The target is the DUF4019 domain-containing protein from Comamonadaceae, and the binder is an antibody Fv with one heavy and one light chain.

Target sequence: MRLFKYFIALMLLISITACNDEDNLNNMKRHVNAFHENYNSGNYEANYKWLTKYSGMTVSLDQYERDFQYIKSKLGDFKESNIQNINFDQTTKDGRKLVRISFDSKFSNGIGKEFFYFGERNEFYRYELFSDNLLR

Starting binder, the first "current lead": VH: EVQLQESGPSLVKPSQTLSLTCSVTGDPIMFDYWSWIRKFPGNKLEYMGYIAYWSFELYHPSLKSRISITRDTSKNQYYLQLNSVTTEDTATYYCARYQIIYWGQGTSVTVSS VL: DIVLTQSPATLSVTPGDSVSLSCRASQSVSRDLHWYQQKSHESPRLLIKYASTLESGIPSRFSGSGSGTDFTLSINSVETEDFGMYFCQQSLFILYTFGGGTKLEIK

Backbone model:
């Protein structure tokens, strides 16, 4: 009887944790969608402000905008992506835990691999993009 | 085409810092990440780490206490510093482009007294 | 770490033979596996990207196949310039890892 009560409490705790993890992942996916919408509309400043809030990135807004104008000129608009991997084992050099979401992504003029890094509280920490269209 | 050339000392004494330079020629405005890789005697390859175009680094966990990868965009150069070297750090060192690896020329470094 | 196991360690062949080199990953790397050739006194050279895509300028006698954990590099009718080391490398998980290599040598 008392053991069953503790088992129910443990199951409730596990369920609460699972819901929080799913909510965090859904929030990360919403950020990714917003990132792509901003990319397509040319609102690179919005994406820059998200990254500089947490990442310690030192690139100026002007350089970031020129970089993404160049990316847009080579790849075109974002169209769709598929999640390849969600990695929870990432840490920064200073020990901050990250979640990395990896995508195979289609753009109007090519393909790329995208990596989005989030902190444990959905801090948008880092973005990486690799595409043959960006090779010289 | 982007070309990568490593330079630096071929001999370093134990406990010293190994410092290597990667010189990049061609159009360097890319969103690739610039990596350091080493090949030990016996053909074992180790990915040491990278610096992102926007100055983010990621290092192999076994090296993170003694490695630093930096860049100077005005010179189109990337740098490796490896502190407190031992004979186990004897290897050929390559700079490379991240993701799908496009290798530099390689530079052999011997660590001995 | 993702371990990539290459086999055989050494493959002795006569020019004109057709060969296959194996790379097995300790867990799925999807199609994010690449093949490199390294000849004596040279830097590694990309041959195949994303399991099966031939790099520009690489002869069509090279081909790649596989996905998940099992990958194969095939050389149809080996030529004398093909002797050397061959490495696989995965790019799904950071930091990247390499196979131990296969030495292709003349018999």
């Amino acid at each position: 009887m008392r053991l069953f009560k503790y088992f129910i409490a443990l199951m409730l705790l596990i369920s609460i944790t699972a819901c929080n993890d799913e909510d965090n992942l859904n929030n990360m996916k919403r950020h990714v969608n917003a990132f792509h919408e901003n990319y397509n509309s040319g609102n690179y400043e919005a994406n820059y402000k998200w990254l500089t809030k947490y990442s310690g990135m030192t690139v100026s807004l002007d350089q970031y905008e020129r970089d993404f104008q160049y990316i847009k000129s080579k790849l075109g608009d974002f169209k769709e992506s598929n999640i390849q991997n969600i990695n929870f084992d990432q840490t920064t050099k200073d020990g901050r835990k990250l979640v990395r979401i990896s995508f195979d992504s289609k753009f109007s003029n090519g393909i790329g691999k995208e990596f989005f890094y989030f902190g444990e509280r959905n801090e948008f920490y880092r973005y990486e993009l690799f595409s043959d269209n960006l090779l010289r | 085409e982007v070309q990568l050339q490593e330079s630096g000392p071929s001999l370093v004494k134990p406990s010293q810092t190994l410092s290597l330079t990667c010189s990049v020629t061609g159009d360097p405005i890319m969103f690739d990440y610039w990596s350091w890789i080493r090949k030990f005697p016996g053909n074992k390859l180790e990915y040491m780490g990278y610096i992102a175009y926007w100055s983010f680094e990621l290092y192999h966990p076994s090296l993170k206490s003694r490695i630093s990868i930096t860049r100077d965009t005005s010179k189109n150069q990337y740098y490796l510093q490896l502190n407190s070297v031992t004979t186990e750090d004897t290897a050929t060192y390559y700079c490379a482009r991240y993701q799908i690896i496009y290798w530099g020329q390689g530079t052999s470094v011997t660590v001995s007294s | 770490d993702i371990v990539l196991t290459q086999s055989p360690a050494t493959l002795s062949v006569t020019p004109g033979d057709s060969v296959s080199l194996s790379c097995r990953a300790s867990q799925s790397v999807s199609r994010d596996l690449h093949w490199y050739q390294q000849k004596s006194h040279e830097s590694p050279r990309l041959l195949i990207k994303y399991a099966s895509t031939l790099e520009s300028g690489i002869p069509s006698r090279f081909s790649g196949s596989g996905s998940g954990t099992d990958f194969t590099l095939s050389i149809n009718s080996v030529e004398t310039e093909d002797f050397g080391m061959y490495f696989c490398q995965q790019s799904l998980f950071i930091l990247y890892t390499f196979g131990g290599g296969t030495k292709l040598e003349i018999k």

No laboratory measurement stands behind anything below: structures and binding effects alike are computed predictions. Residues are counted sequentially along each chain as shown.

The first candidate makes one change in the first heavy-chain loop, heavy P28->L. How does it bind the target compared with the current lead?

Prediction: it binds more weakly, so the lead stays as it is. Heavy P28 only brushes target R136, and heavy L28 has no reliably modelled position at all. With so little contact to lose, the contacts don't really explain the drop.

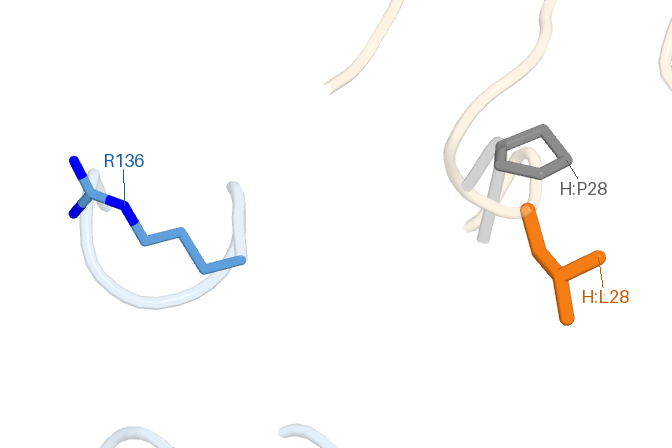
Heavy P28->L near target R136, with the old side chain in gray, the new one in orange and the target in blue. Throughout, dashed lines are the polar contacts of just the one model drawn; the text follows the consensus of the predictions, so the two can differ.

The next candidate combines heavy M30->R, heavy W54->L and heavy Q99->Y. Up, down or flat: how does binding change?

Prediction: flat, and the lead is kept. Heavy W54 stacks against target M57, V59 and F68 and hydrogen-bonds to D67; heavy L54 merely grazes M57 and V59, probably because it is smaller and has no polar group. Heavy R30 comes near target Q63 and D67 without settling there, while heavy Y99 still rests on F130, as Q99 does. The three changes come together, so their separate effects stay unknown.

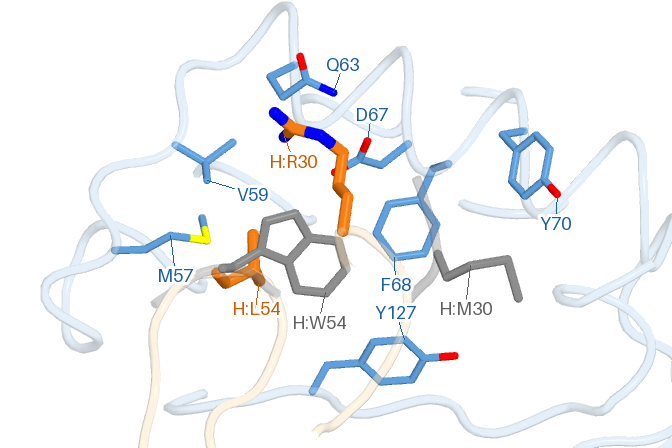
Heavy W54->L and heavy M30->R beside target M57, V59, Q63, D67, F68, Y70 and Y127.

Now heavy M30->R returns, this time with light L92->N and light I94->P. True or false: this candidate would cost the binder some of its binding.

Prediction: false; it gains binding and becomes the current lead, carrying all three changes. Heavy M30 hardly meets target Y70, whereas heavy R30 lies against Q63 and forms a salt bridge with D67, a natural match of opposite charges. Light L92 gives up a backbone hydrogen bond to target R100, and N92 only skims K113 and F115. Light P94 trades contact with R100 for contact with F115 and F130. The whole pose shifts too, so no single change can claim the gain.

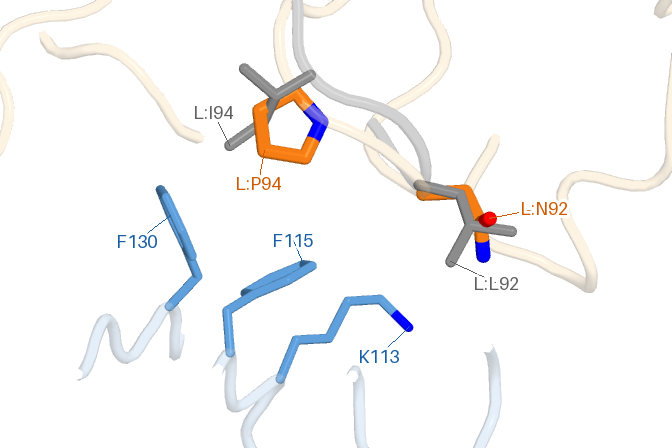
Light I94->P and light L92->N near target K113, F115 and F130, with the old binder laid onto the new pose.

The next candidate carries heavy Y33->M, heavy S55->L and heavy Q99->Y. How does it bind compared with the current lead?

Prediction: more weakly, so none of the three is kept. Heavy M33 still covers target F130 and adds E128, and heavy L55 touches T58 as lightly as S55 does. Heavy Y99 reaches K113 and F130 but loses the hydrogen bond that Q99 makes to the backbone of S131. Light Y50 also lets go of target D132. Those lost polar contacts may matter, but the trial cannot say which change is to blame.

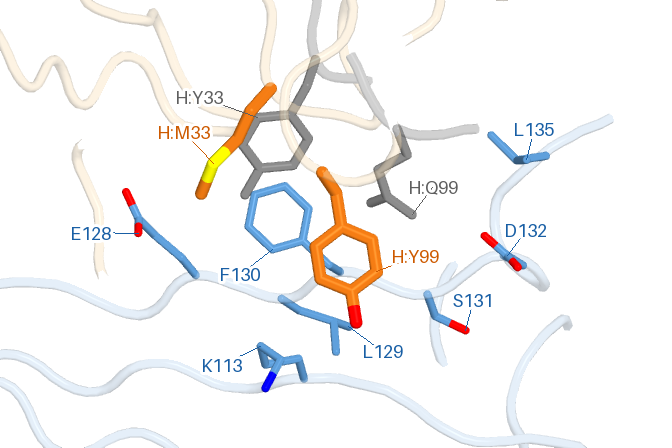
Heavy Q99->Y and heavy Y33->M beside target K113, E128, L129, F130, S131, D132 and L135.

Consider a single change, heavy F31->E. Does binding go up, down or stay flat?

Prediction: down, by a large margin, and the lead is unchanged. Heavy F31 nestles among target D67, Y70, I71 and L134, a mostly greasy and aromatic patch. Heavy E31 has no dependable modelled position there. The likely reason is that it swaps an aromatic ring for a negative charge, close to the negative charge of D67.

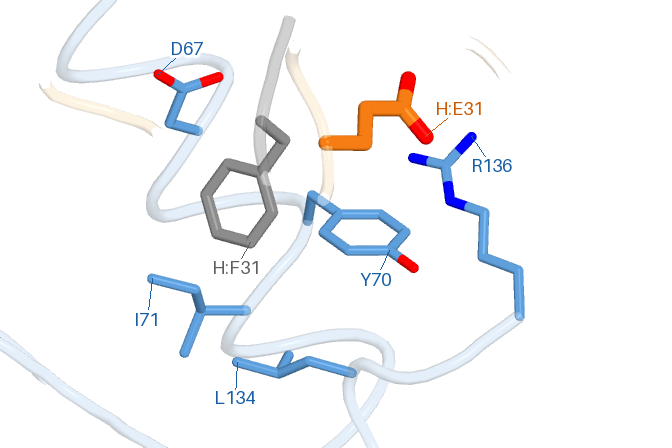
Heavy F31->E near target D67, Y70, I71, L134 and R136, with the variant laid onto the earlier design's pose.

The same position is now given a different side chain, heavy F31->Y. True or false: this would cost the binder some of its binding.

Prediction: false; binding is retained, though not improved, so the lead keeps heavy F31. Heavy Y31 leans on target Y70 and R136, giving up D67, I71 and L134. The salt bridge between heavy R30 and target D67 also disappears from this model. Keeping an aromatic ring probably helps the position tolerate the change.

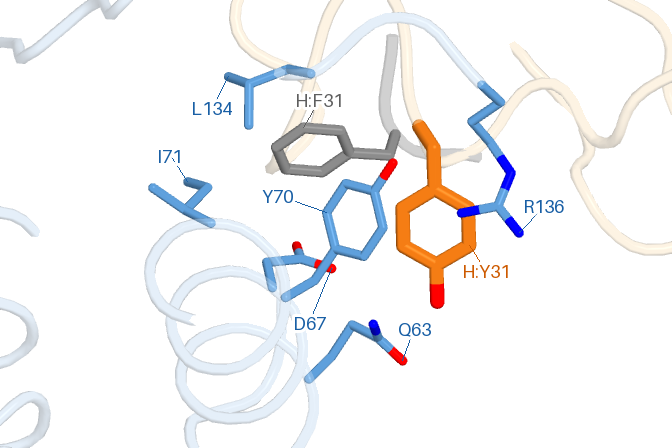
Heavy F31->Y beside target Q63, D67, Y70, I71, L134 and R136.

Next comes heavy D27->Y. How does this candidate bind compared with the current lead?

Prediction: more weakly, and the lead stands. Heavy D27 forms a salt bridge with target R136. Heavy Y27 instead hydrogen-bonds to Y70 and to the backbone of L134, and rests on L135. These new contacts don't appear to make up for the lost pairing of opposite charges.

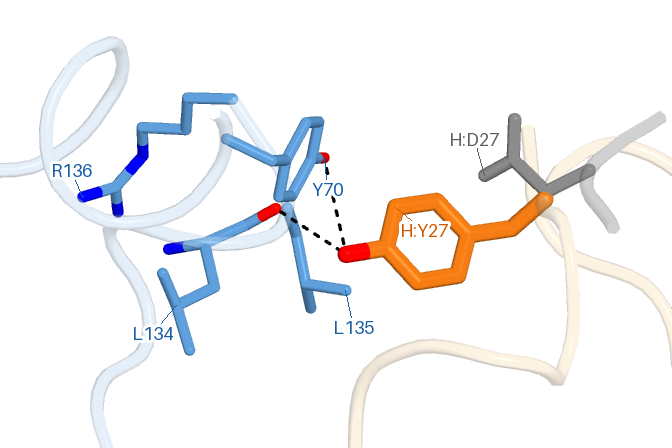
Heavy D27->Y near target Y70, L134, L135 and R136.

Three heavy-chain changes arrive together: heavy D32->N, heavy Y50->T and heavy Y53->H. Up, down or flat?

Prediction: down, and steeply; the lead is not replaced. Heavy Y50 hydrogen-bonds to target E128, while heavy D32 and Y53 make only glancing contacts, D32 with L135 and Y53 with Y127, E128 and L129. None of the three new side chains has a trustworthy modelled position. Losing the bond to E128 is a plausible cause, but the trio does not isolate it.

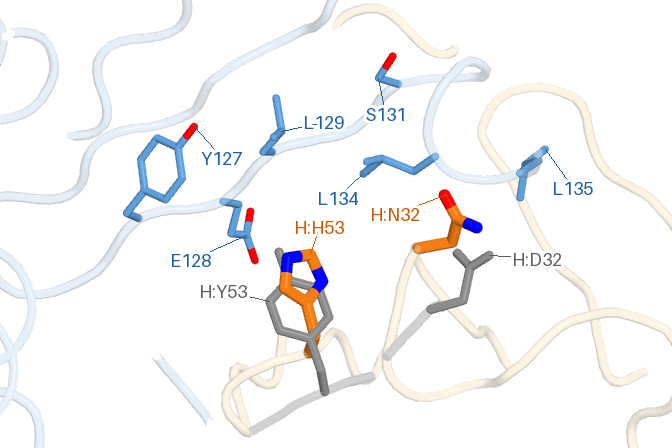
Heavy Y53->H and heavy D32->N beside target Y127, E128, L129, S131, L134 and L135.

On the light chain, light N92->S is tried alone. True or false: it would cost the binder some of its binding.

Prediction: false; it gains binding, and light S92 joins the current lead. Yet little visibly changes: both N92 and S92 just graze target K113 and F115, and light D32 even loses some packing against K113. The contacts don't explain the gain.

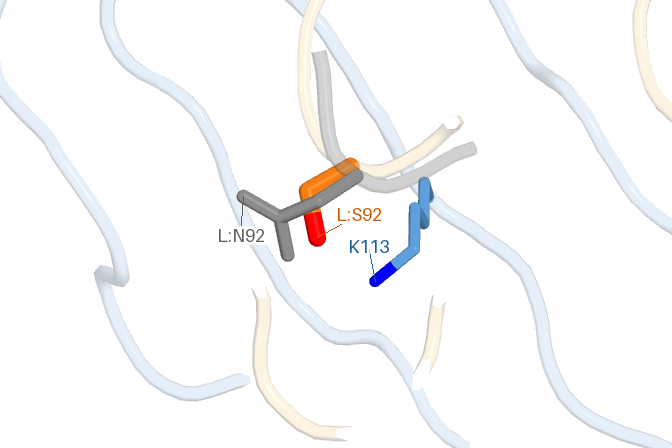
Light N92->S near target K113.

Back on the heavy chain, the next candidate is heavy Y50->R. How does it bind compared with the current lead?

Prediction: far more weakly, so heavy Y50 stays. The tyrosine both packs against target E128 and hydrogen-bonds to it. Arginine, with a charge opposite to that of E128, might look attractive, but it gets no reliable modelled position. Charge matching alone is probably not enough here.

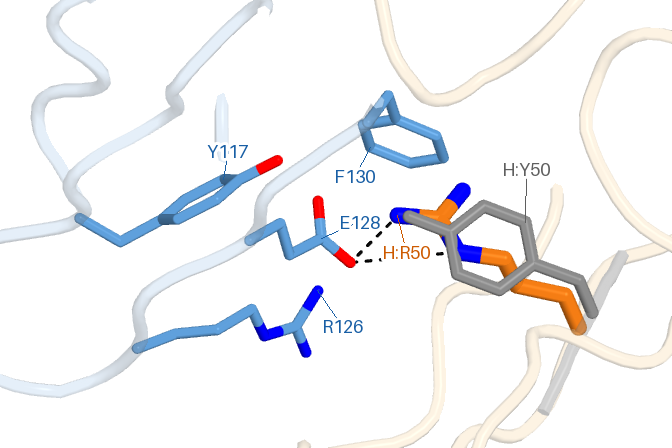
Heavy Y50->R beside target Y117, R126, E128 and F130.

Light P94->V is the next single change. Does predicted binding go up, down or stay flat?

Prediction: down, by a wide margin, and light P94 is retained. The proline makes a backbone hydrogen bond to target R100 and covers F115 and F130. Light V94 touches only R100, and heavy D27 loses its salt bridge with R136. The lost backbone bond is one likely contributor.

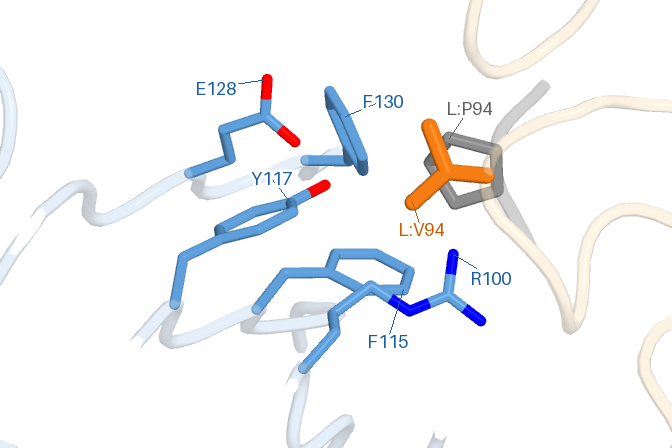
Light P94->V near target R100, F115, Y117, E128 and F130.

What about heavy R30->Q? True or false: it would cost the binder some of its binding.

Prediction: true, binding is lost, and heavy R30 stays in the lead. Heavy R30 packs against target Q63 and pairs with D67; heavy Q30 finds no steady partner. Glutamine is polar but uncharged, so it cannot form that salt bridge, which probably explains the loss.

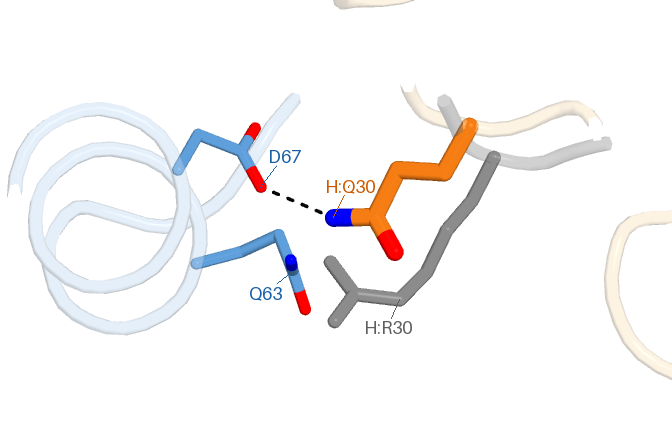
Heavy R30->Q beside target Q63 and D67.

The next candidate changes light F93->E. How does it bind compared with the current lead?

Prediction: more tightly, and light E93 enters the current lead. Light F93 lies over target Q84, N85 and S102. Light E93 instead forms a salt bridge with R100 and a hydrogen bond to S102. A negative side chain likely suits this positively charged neighbor better than a greasy ring does.

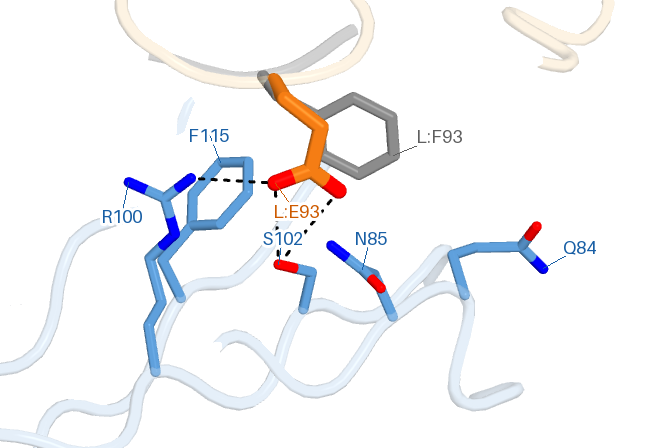
Light F93->E near target Q84, N85, R100, S102 and F115.

Three more heavy-chain changes are combined: heavy F31->Y, heavy Y53->F and heavy Y98->R. Up, down or flat?

Prediction: down, so the lead is unchanged. Heavy Y31 keeps target D67 and Y70, adding a hydrogen bond to D67, and heavy F53 gains contact with I71 and L134. Heavy R98, however, leaves F130 for L135. Since heavy F31->Y looks neutral by itself in an earlier lead, the loss of the aromatic ring at heavy 98 is a reasonable suspect, though not a proven one.

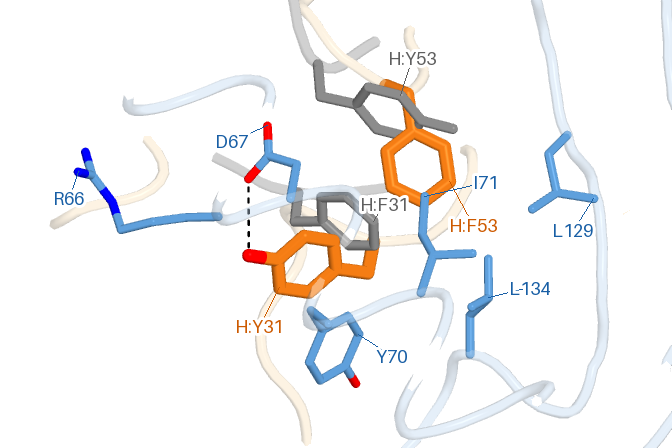
Heavy F31->Y and heavy Y53->F beside target R66, D67, Y70, I71, L129 and L134.

Now heavy S55->D, heavy Y59->F and light P94->A come together. True or false: this candidate would cost the binder some of its binding.

Prediction: true, and the loss is large; the lead remains. Heavy D55 gains a hydrogen bond to target T58, and heavy F59 still packs on K93 as Y59 does. Light A94, though, drops the backbone bond to R100 and the cover over F115 and F130, probably in part because it is smaller. That makes it the likeliest culprit, but the changes are not separated.

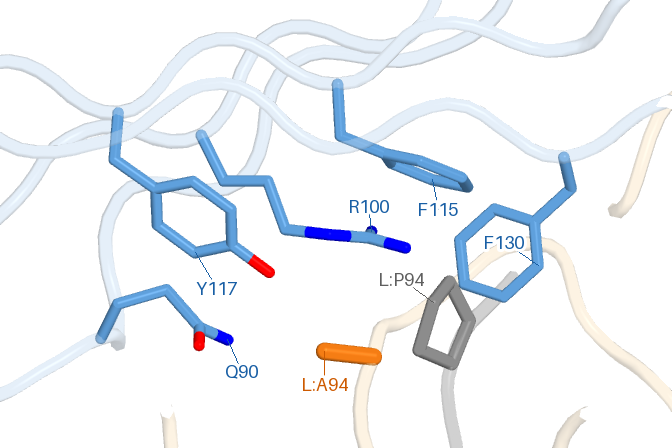
Light P94->A near target Q90, R100, F115, Y117 and F130.

The next candidate joins heavy D27->V, heavy Y59->R and light D32->Y. How does it bind compared with the current lead?

Prediction: more weakly, and none of the changes is adopted. Heavy V27 loses the salt bridge with target R136, and light Y32 replaces one with K113 by a hydrogen bond to D104. Heavy R59 sits near K93, which carries the same charge. Poorer charge matching fits the result, without showing how much each change contributes.

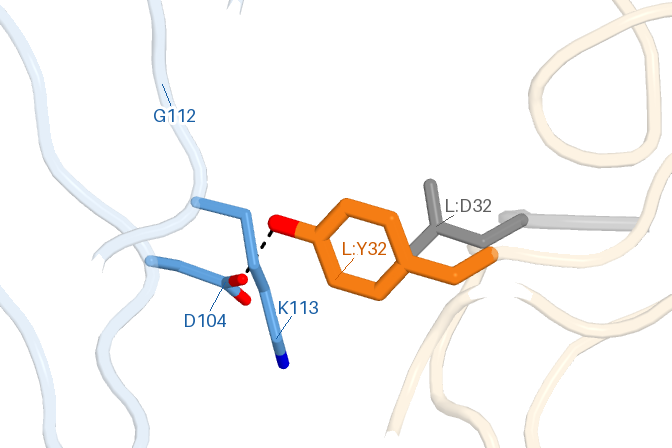
Light D32->Y beside target D104, G112 and K113.

Finally, light P94->H. Does predicted binding go up, down or stay flat?

Prediction: down, by a large margin, so light P94 stays. Light H94 seems well connected, with hydrogen bonds to target R100, Y117 and E128 and packing on R100, F115 and F130. But the proline's backbone bond to R100 is gone, as are several heavy-chain hydrogen bonds elsewhere. Those losses may outweigh the new contacts.

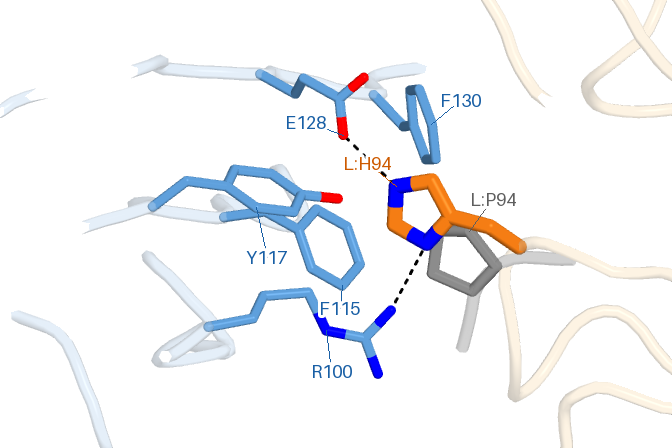
Light P94->H near target R100, F115, Y117, E128 and F130.

The best design overall is therefore the lead reached with light F93->E. Relative to the start it carries heavy M30->R, light L92->S, light F93->E and light I94->P, and it is predicted to bind far better.

Final binder: VH: EVQLQESGPSLVKPSQTLSLTCSVTGDPIRFDYWSWIRKFPGNKLEYMGYIAYWSFELYHPSLKSRISITRDTSKNQYYLQLNSVTTEDTATYYCARYQIIYWGQGTSVTVSS VL: DIVLTQSPATLSVTPGDSVSLSCRASQSVSRDLHWYQQKSHESPRLLIKYASTLESGIPSRFSGSGSGTDFTLSINSVETEDFGMYFCQQSSEPLYTFGGGTKLEIK

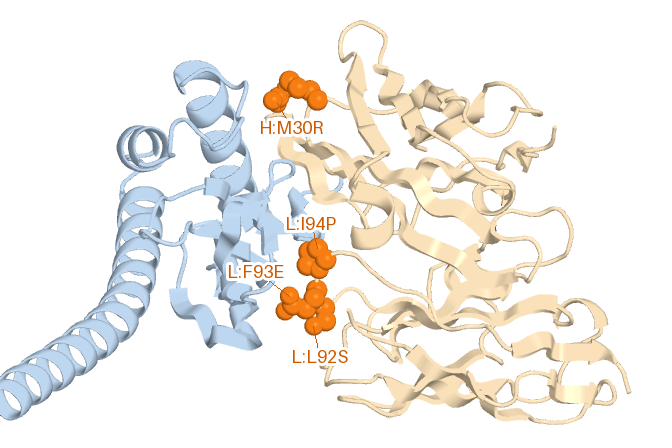
The whole final complex, with the target in pale blue, the binder in pale orange and the side chains that differ from the start as orange spheres.

What, then, do the predictions favor against this target? Opposite charges at the edges come first: a positive side chain at heavy 30 facing target D67, and negative ones at heavy 27 facing R136 and light 93 facing R100. In the middle, heavy 31 wants an aromatic ring; phenylalanine and tyrosine look equivalent, while glutamate is strongly disfavored. Heavy 50 wants its tyrosine against target E128, since arginine alone, and threonine in a group, both fare much worse. Light 94 wants proline: valine and histidine each cost a great deal, and alanine does so in company. Light 92 prefers serine to asparagine, for reasons the contacts don't reveal.

Other lessons are softer. Heavy W54 makes many contacts, yet its replacement by leucine was only tested in a neutral trio, so its importance is unsettled. Keeping light D32 near target K113, and keeping positive charge at heavy 59 away from K93, both seem prudent but were never tested alone. Above all, a new side chain that adds contacts is not automatically an improvement, as heavy Y27 and light H94 both suggest.